Client: What chemical problem does this site pose? The target is the CXXX repeat peptide modification system protein from Clostridium, possibly just one domain, and my binder is a nanobody.

Target: MHKKILVKIKNEETNIIQNLYDKIYYLKQLESLFNKDEENWFKTKLSQDFDDIDKSISNWWQDITSKYNLDNTIIEKYYLSFEDSTIYLTN

Starting nanobody: QVQLQESGGGLVQPGGSLRLSCAASGSTIGKYRYGWYRQPPGKQREWVATIYSSGIERYADSVKGRFAISRDNAKNTVYLQMNDLKPEDTAVYYCNAKKGDDDSWGQGTQVTVSS

Predicted starting complex, target first:
Amino acid sequence: MHKKILVKIKNEETNIIQNLYDKIYYLKQLESLFNKDEENWFKTKLSQDFDDIDKSISNWWQDITSKYNLDNTIIEKYYLSFEDSTIYLTN
Amino acid sequence: QVQLQESGGGLVQPGGSLRLSCAASGSTIGKYRYGWYRQPPGKQREWVATIYSSGIERYADSVKGRFAISRDNAKNTVYLQMNDLKPEDTAVYYCNAKKGDDDSWGQGTQVTVSS
Repeated sequence: MHKKILVKIKNEETNIIQNLYDKIYYLKQLESLFNKDEENWFKTKLSQDFDDIDKSISNWWQDITSKYNLDNTIIEKYYLSFEDSTIYLTN
Repeated sequence: QVQLQESGGGLVQPGGSLRLSCAASGSTIGKYRYGWYRQPPGKQREWVATIYSSGIERYADSVKGRFAISRDNAKNTVYLQMNDLKPEDTAVYYCNAKKGDDDSWGQGTQVTVSS
């Protein structure tokens, strides 16, 4: 695996996006438990929650790439390591 | 304002594979969430999979482990890789792109899995 170190960010910044991914994990577990239910309100609420978190993750990347002068047109190639708060460029 | 064109549908035997493509044209392609929906014969349209702008993927239970949604931003194309196809996967498959109030649909592509 070839990863290029781009920048180390603050732990507080990592904690923000890590909390967002924790919410994704819990929502996916919840969706798995109720996937055979045909309750439209639950599916609508779940979809809204995923949309909100997706927007928050996107905003986080926009803020981080702006703050650290990274190219925001290739965000899908960036990888943030939660362990060392380091953004890598992946191939 | 985004326009969507599906392709890749066809006739396949059970256990086979197909890859659907959804070509998107218009501005701001990378900011949409994309979904695949399907309408089986005589049934209402049902959700299959979603890929979000952040790369998060979600799947209906009926297709988990068999289907994979992906996006190539450079080609402005969303894919649905369908493996281990079953007769109940027979449907017209629709691509959807959503961003705020913009909710665009493709024309659909027929997938038929012969029993």

Consultant: The site is mostly helical and mixes greasy side chains (I24, F50, I57) with charged ones (K28, E31, D51, D54). A binder has to cover the former without burying the latter unpartnered. The starting nanobody approaches mainly through CDR2, with help from R33 in CDR1 and D61 in the framework. Numbering runs sequentially along each chain, without an antibody scheme, and mutations always refer to the binder. Every structure and binding effect here is a model prediction, not an experimental finding.

Client: In CDR2, I56 rests against target I24. Should I56F be avoided?

Consultant: No, it boosts predicted binding and becomes the baseline. F56 keeps target I24 and also reaches F50, D54 and I57, while binder S53 gains a backbone hydrogen bond to target D54. The broad ring probably spans a hydrophobic patch that isoleucine only partly covers.

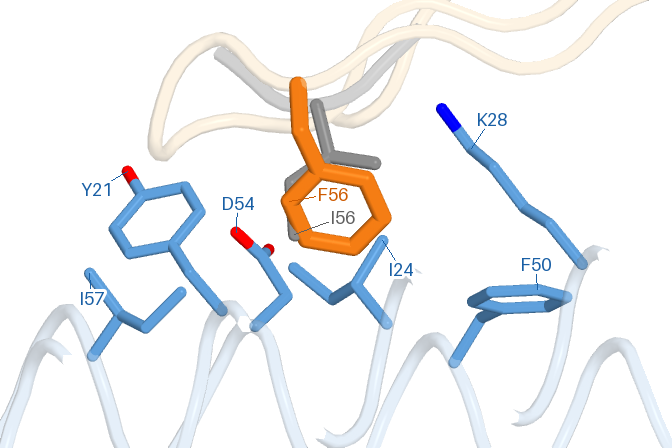
I56F beside target I24, F50, D54 and I57, with the old side chain gray, the new one orange and target residues blue. The close-ups each come from a single predicted structure, whose polar contacts are dashed; the description keeps to bonds found in a majority of the models.

Client: Should I prioritize S54G/F56Y? Binder S54 hydrogen-bonds to target D54 through both backbone and side chain and touches I57; F56 covers that patch.

Consultant: No, deprioritize it; predicted binding falls sharply. The pose shifts, G54 only grazes target D54, and Y56 lies against target K28 and F50. Binder E57 loses its backbone hydrogen bond to K28. Glycine's flexibility or tyrosine's hydroxyl could be responsible.

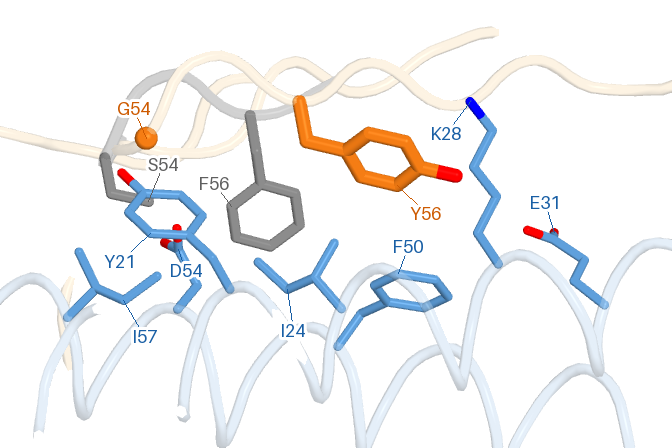
S54G/F56Y with target I24, K28, F50, D54 and I57.

Client: Which direction does binding move with S54Y, replacing the same serine on target D54 and I57?

Consultant: Downward, in the prediction. Y54 touches target I24, D54 and I57 but lacks the hydrogen bonds. The pose shifts, and F56 trades those same residues for target K28. Binder K31 reaches target I75 and binder R58 hydrogen-bonds to target S47, apparently without compensating. The new ring likely competes for the space F56 occupies.

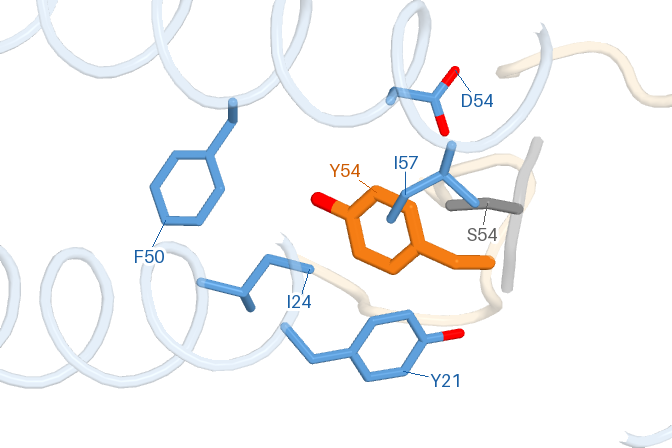
S54Y near target I24, D54 and I57.

Client: Tell me what F56N does to affinity, given the ring's contacts with target I24, F50, D54 and I57.

Consultant: It lowers predicted affinity considerably. N56 hydrogen-bonds to target K28 but gives up the ring's packing. A small polar amide seems a poor cover for greasy surface.

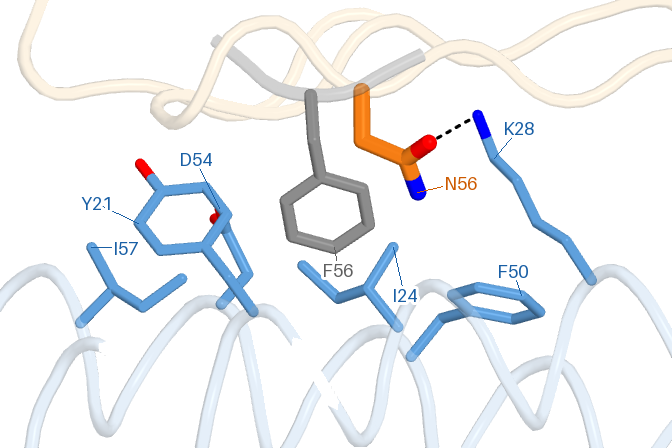
F56N amid target I24, K28, F50 and I57.

Client: Binder Y52 lies against target F50, D51 and D54, while binder R58 forms a salt bridge with target E31 and leans on F50. Is Y52K/R58H something I'd regret ordering?

Consultant: Probably; predicted binding gets much worse, with no reliable placement of the nanobody. Lysine lacks tyrosine's flat face, and histidine is shorter than arginine and mostly neutral. Either loss could matter.

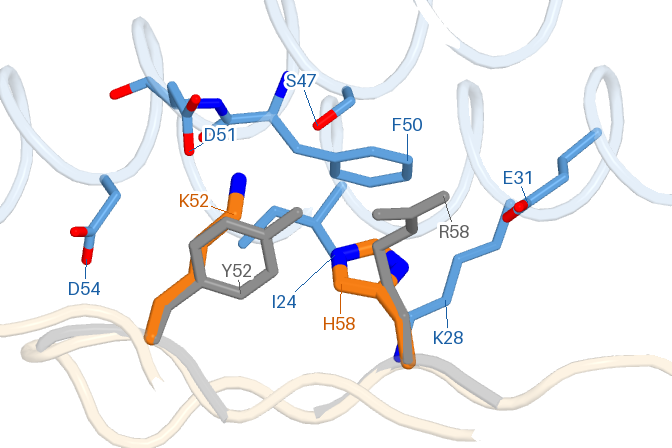
Y52K/R58H laid onto the baseline pose, near target E31, F50, D51 and D54.

Client: How's binding affected by G30R/S54A? G30, in CDR1, has no steady contact, and S54 is the serine bonded to target D54.

Consultant: Positively, by prediction, and both mutations enter the baseline. R30 brushes target N72, T73 and E76. A54 keeps the backbone hydrogen bond to target D54 and the contact with I57, so the serine hydroxyl looks dispensable. The gain could come from a positive charge near E76 or a methyl suiting I57; the pair doesn't separate them.

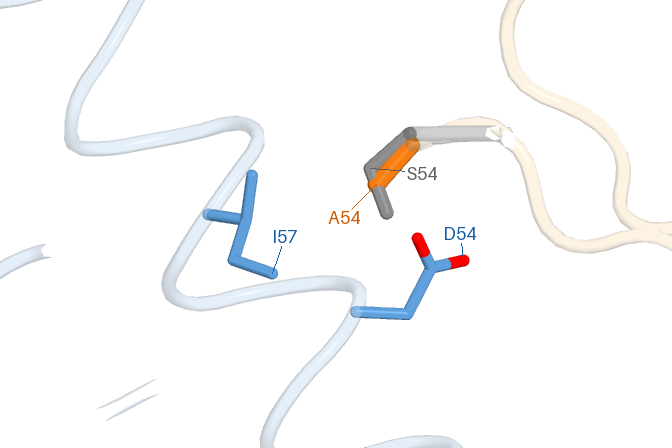
S54A beside target D54 and I57.

Client: Should R33K/S53L/F56M/R58V be avoided? Binder R33 and R58 pair with target D51 and E31, S53 hydrogen-bonds to target D54 and S58, and F56 now touches target I24, F50 and D54.

Consultant: Yes, predicted binding drops steeply, and no trustworthy arrangement emerges. Leucine has no hydroxyl, methionine no ring and valine no charge, while lysine at least stays positive. The blame can't be assigned to any one mutation.

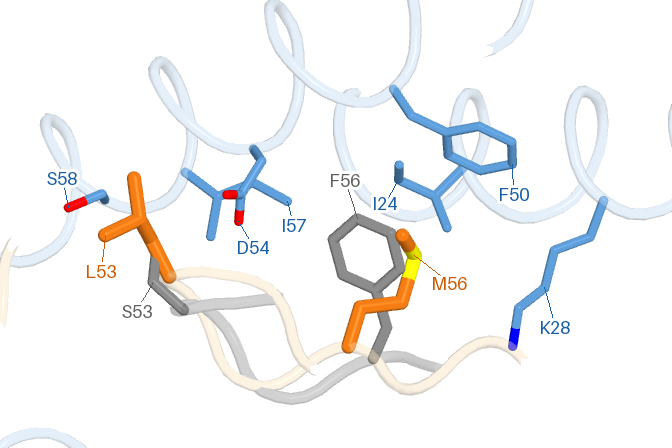
S53L and F56M with target I24, F50, D54 and S58.

Client: Should I prioritize F56V, in place of the ring on target I24, F50 and D54?

Consultant: No, put it low on your list; computed binding falls a long way. V56 touches only target I24. Being hydrophobic apparently isn't enough when the side chain is too short to reach F50.

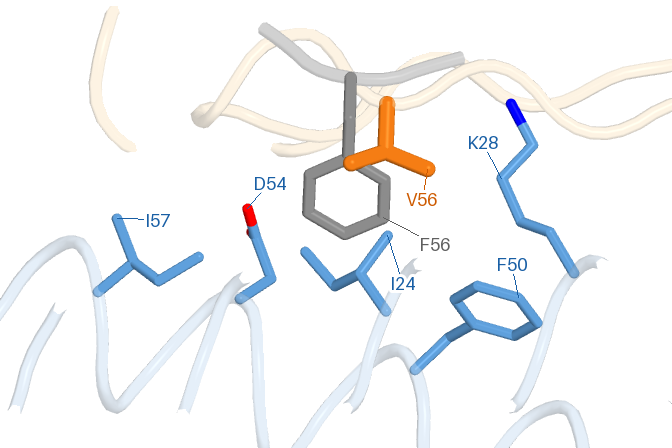
F56V near target I24, F50 and D54.

Client: Which direction does binding move with R33N/F56I? That changes the arginine paired with target D51 and the ring on target I24, F50 and D54.

Consultant: Sharply downward, as modelled. N33 makes a hydrogen bond to target D51 in place of the salt bridge, and I56 keeps the ring's neighbors. Losing the charge may hurt, but isoleucine also trails phenylalanine in the first mutant, so both are suspects.

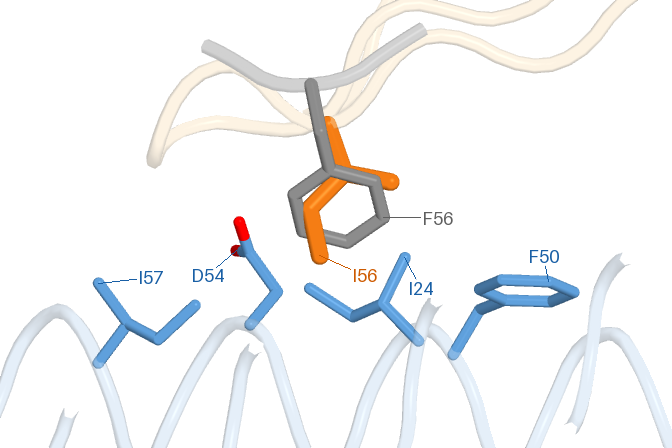
F56I with target I24, F50, D54 and I57.

Client: Tell me what R33N/A54M/F56L/R58T does to affinity. R33 and R58 hold target D51 and E31, A54 meets target D54 and I57, and F56 covers the greasy patch.

Consultant: It greatly lowers predicted affinity, and the binding position becomes uncertain. Both salt-bridging charges go, the ring goes, and a longer side chain lands at position 54. These losses plausibly add up.

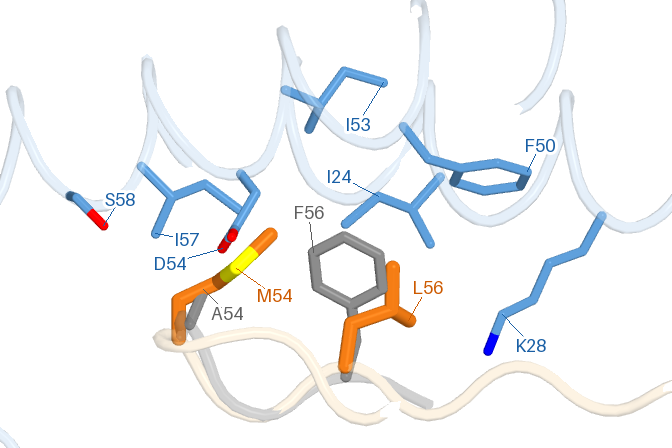
A54M and F56L laid onto the baseline pose, near target I24, F50, D54 and I57.

Client: Is R33K/Y34T/S53Q/K99R something I'd regret ordering? R33 pairs with target D51 and S53 bonds to target D54 and S58. Y34 in CDR1 and K99 in CDR3 have no steady contacts.

Consultant: No, it improves predicted binding, and the baseline takes all these mutations. K33 preserves the salt bridge to target D51. Q53 keeps the backbone hydrogen bond to target D54 but loses serine's side-chain bonds, and T34 and R99 still make no steady contact. The contacts don't explain the gain, though they suggest lysine can serve at position 33.

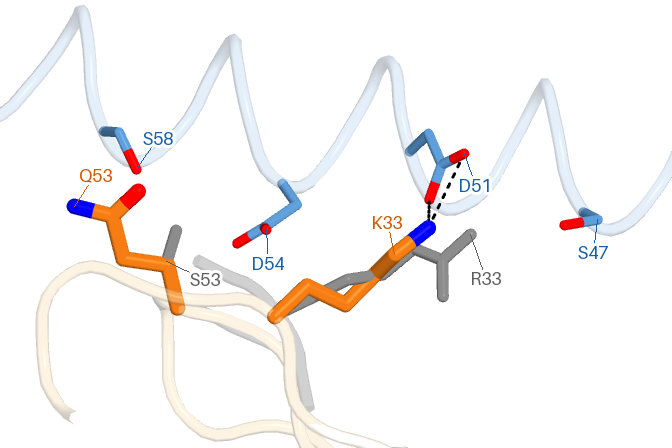
R33K and S53Q beside target D51, D54 and S58.

Client: How's binding affected by K33R/F56I? K33 pairs with target D51, and F56 still touches target I24, F50 and D54.

Consultant: Very negatively, according to the prediction. R33 retains the salt bridge, while I56 touches target I24 and F50 but loses D54. With the charge preserved, the missing ring is the likelier cause, although this pair doesn't isolate it.

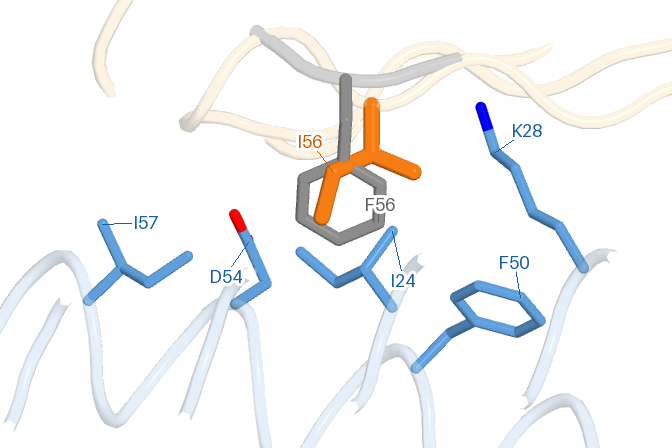
F56I among target I24, F50, D54 and I57.

Client: Should K33D/Y52N/F56Y/E57L be avoided? K33 pairs with target D51, Y52 and F56 share target F50 and D54, and binder E57's backbone bonds to target K28.

Consultant: Yes, expected binding drops heavily, without a dependable docking position. Aspartate at 33 would face target D51 with like charge, and asparagine at 52 removes a ring. Both are plausible causes, but the other mutations may contribute.

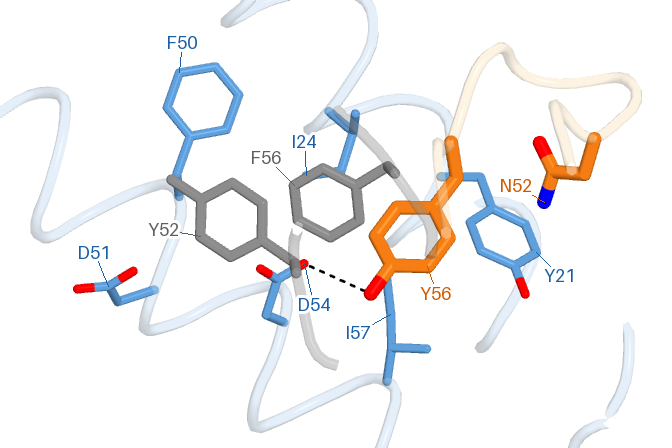
Y52N and F56Y near target I24, F50, D51 and D54.

Client: Should I prioritize F56R/E57D? Those are the ring on target I24, F50 and D54 and its neighbor, backbone-bonded to target K28.

Consultant: No, predicted binding falls far, and the complex has no well-defined geometry. Arginine would bring a charge onto greasy surface near the positive target K28. That seems more disruptive than shortening a residue that binds through its backbone, though E57D isn't tested alone.

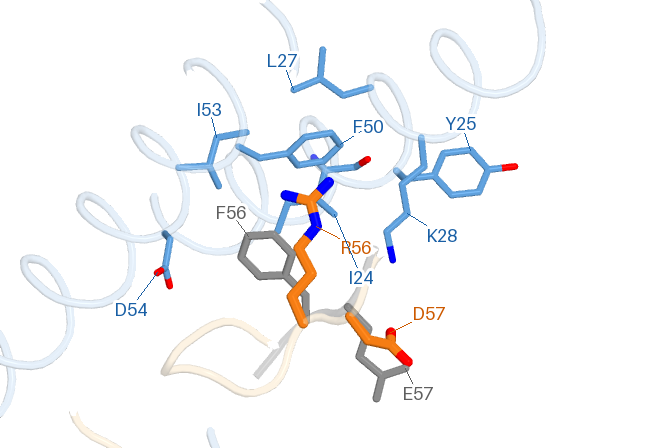
F56R/E57D laid onto the baseline pose, near target I24, K28, F50 and D54.

Client: Which direction does binding move with Y52H/R58V? Y52 rests on target F50, D51 and D54, and R58 on target F50 and E31.

Consultant: Far downward in the prediction, which settles on no convincing placement. Histidine offers a smaller ring, and valine cannot form the salt bridge to target E31. Both probably leave target F50 less covered.

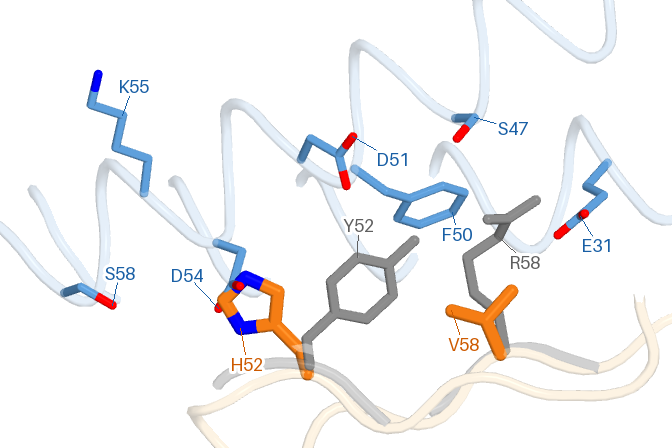
Y52H/R58V laid onto the baseline pose, near target E31, F50, D51 and D54.

Client: Tell me what T28P does to affinity. Binder T28, in CDR1, has no steady contact.

Consultant: It leaves predicted affinity about unchanged, so the baseline keeps threonine. P28 makes no steady contact either, and the loop apparently tolerates proline there.

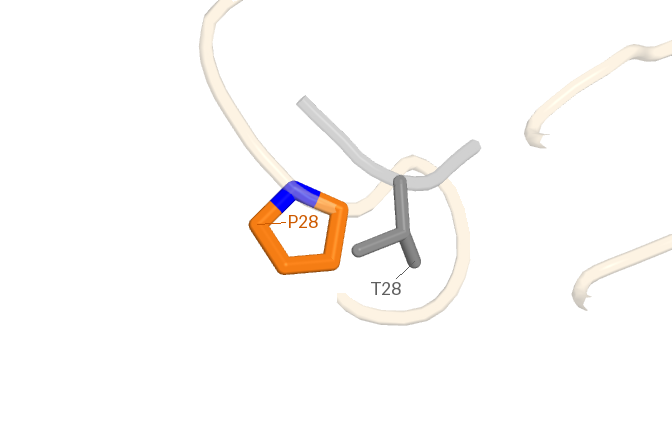
T28P, with no target residue close enough to be drawn.

Client: Which design is best overall?

Consultant: The one carrying G30R/R33K/Y34T/S53Q/S54A/I56F/K99R. Its predicted binding is far better than the start's, with moderate confidence in the interface.

Final nanobody: QVQLQESGGGLVQPGGSLRLSCAASGSTIRKYKTGWYRQPPGKQREWVATIYQAGFERYADSVKGRFAISRDNAKNTVYLQMNDLKPEDTAVYYCNAKRGDDDSWGQGTQVTVSS

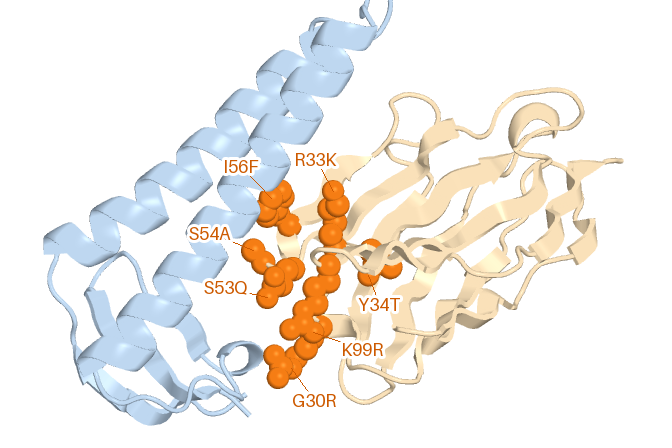
The whole final complex, with the target pale blue, the binder pale orange and side chains that differ from the start as orange spheres.

Client: So what does this target want from a binder?

Consultant: Most clearly, the predictions favor phenylalanine at binder position 56, over target I24 and F50. Isoleucine, valine and asparagine each do worse as the only difference. They also favor keeping Y52 and R58 against target F50, although these only ever change in combination.

Around that core, they favor positive side chains facing acids: lysine or arginine at 33 for target D51, R58 for target E31, and possibly R30, which in the final model pairs with target E76 and hydrogen-bonds to the backbone of T73. Binder positions 53 and 54 hold target D54 through backbone hydrogen bonds, as 57 holds target K28, and framework D61 touches target N35. Position 54 appears best kept small, as alanine or serine.

The predictions argue against bulk at 54, smaller or polar replacements at 56, and combinations that strip away the positive charges facing the target's acids.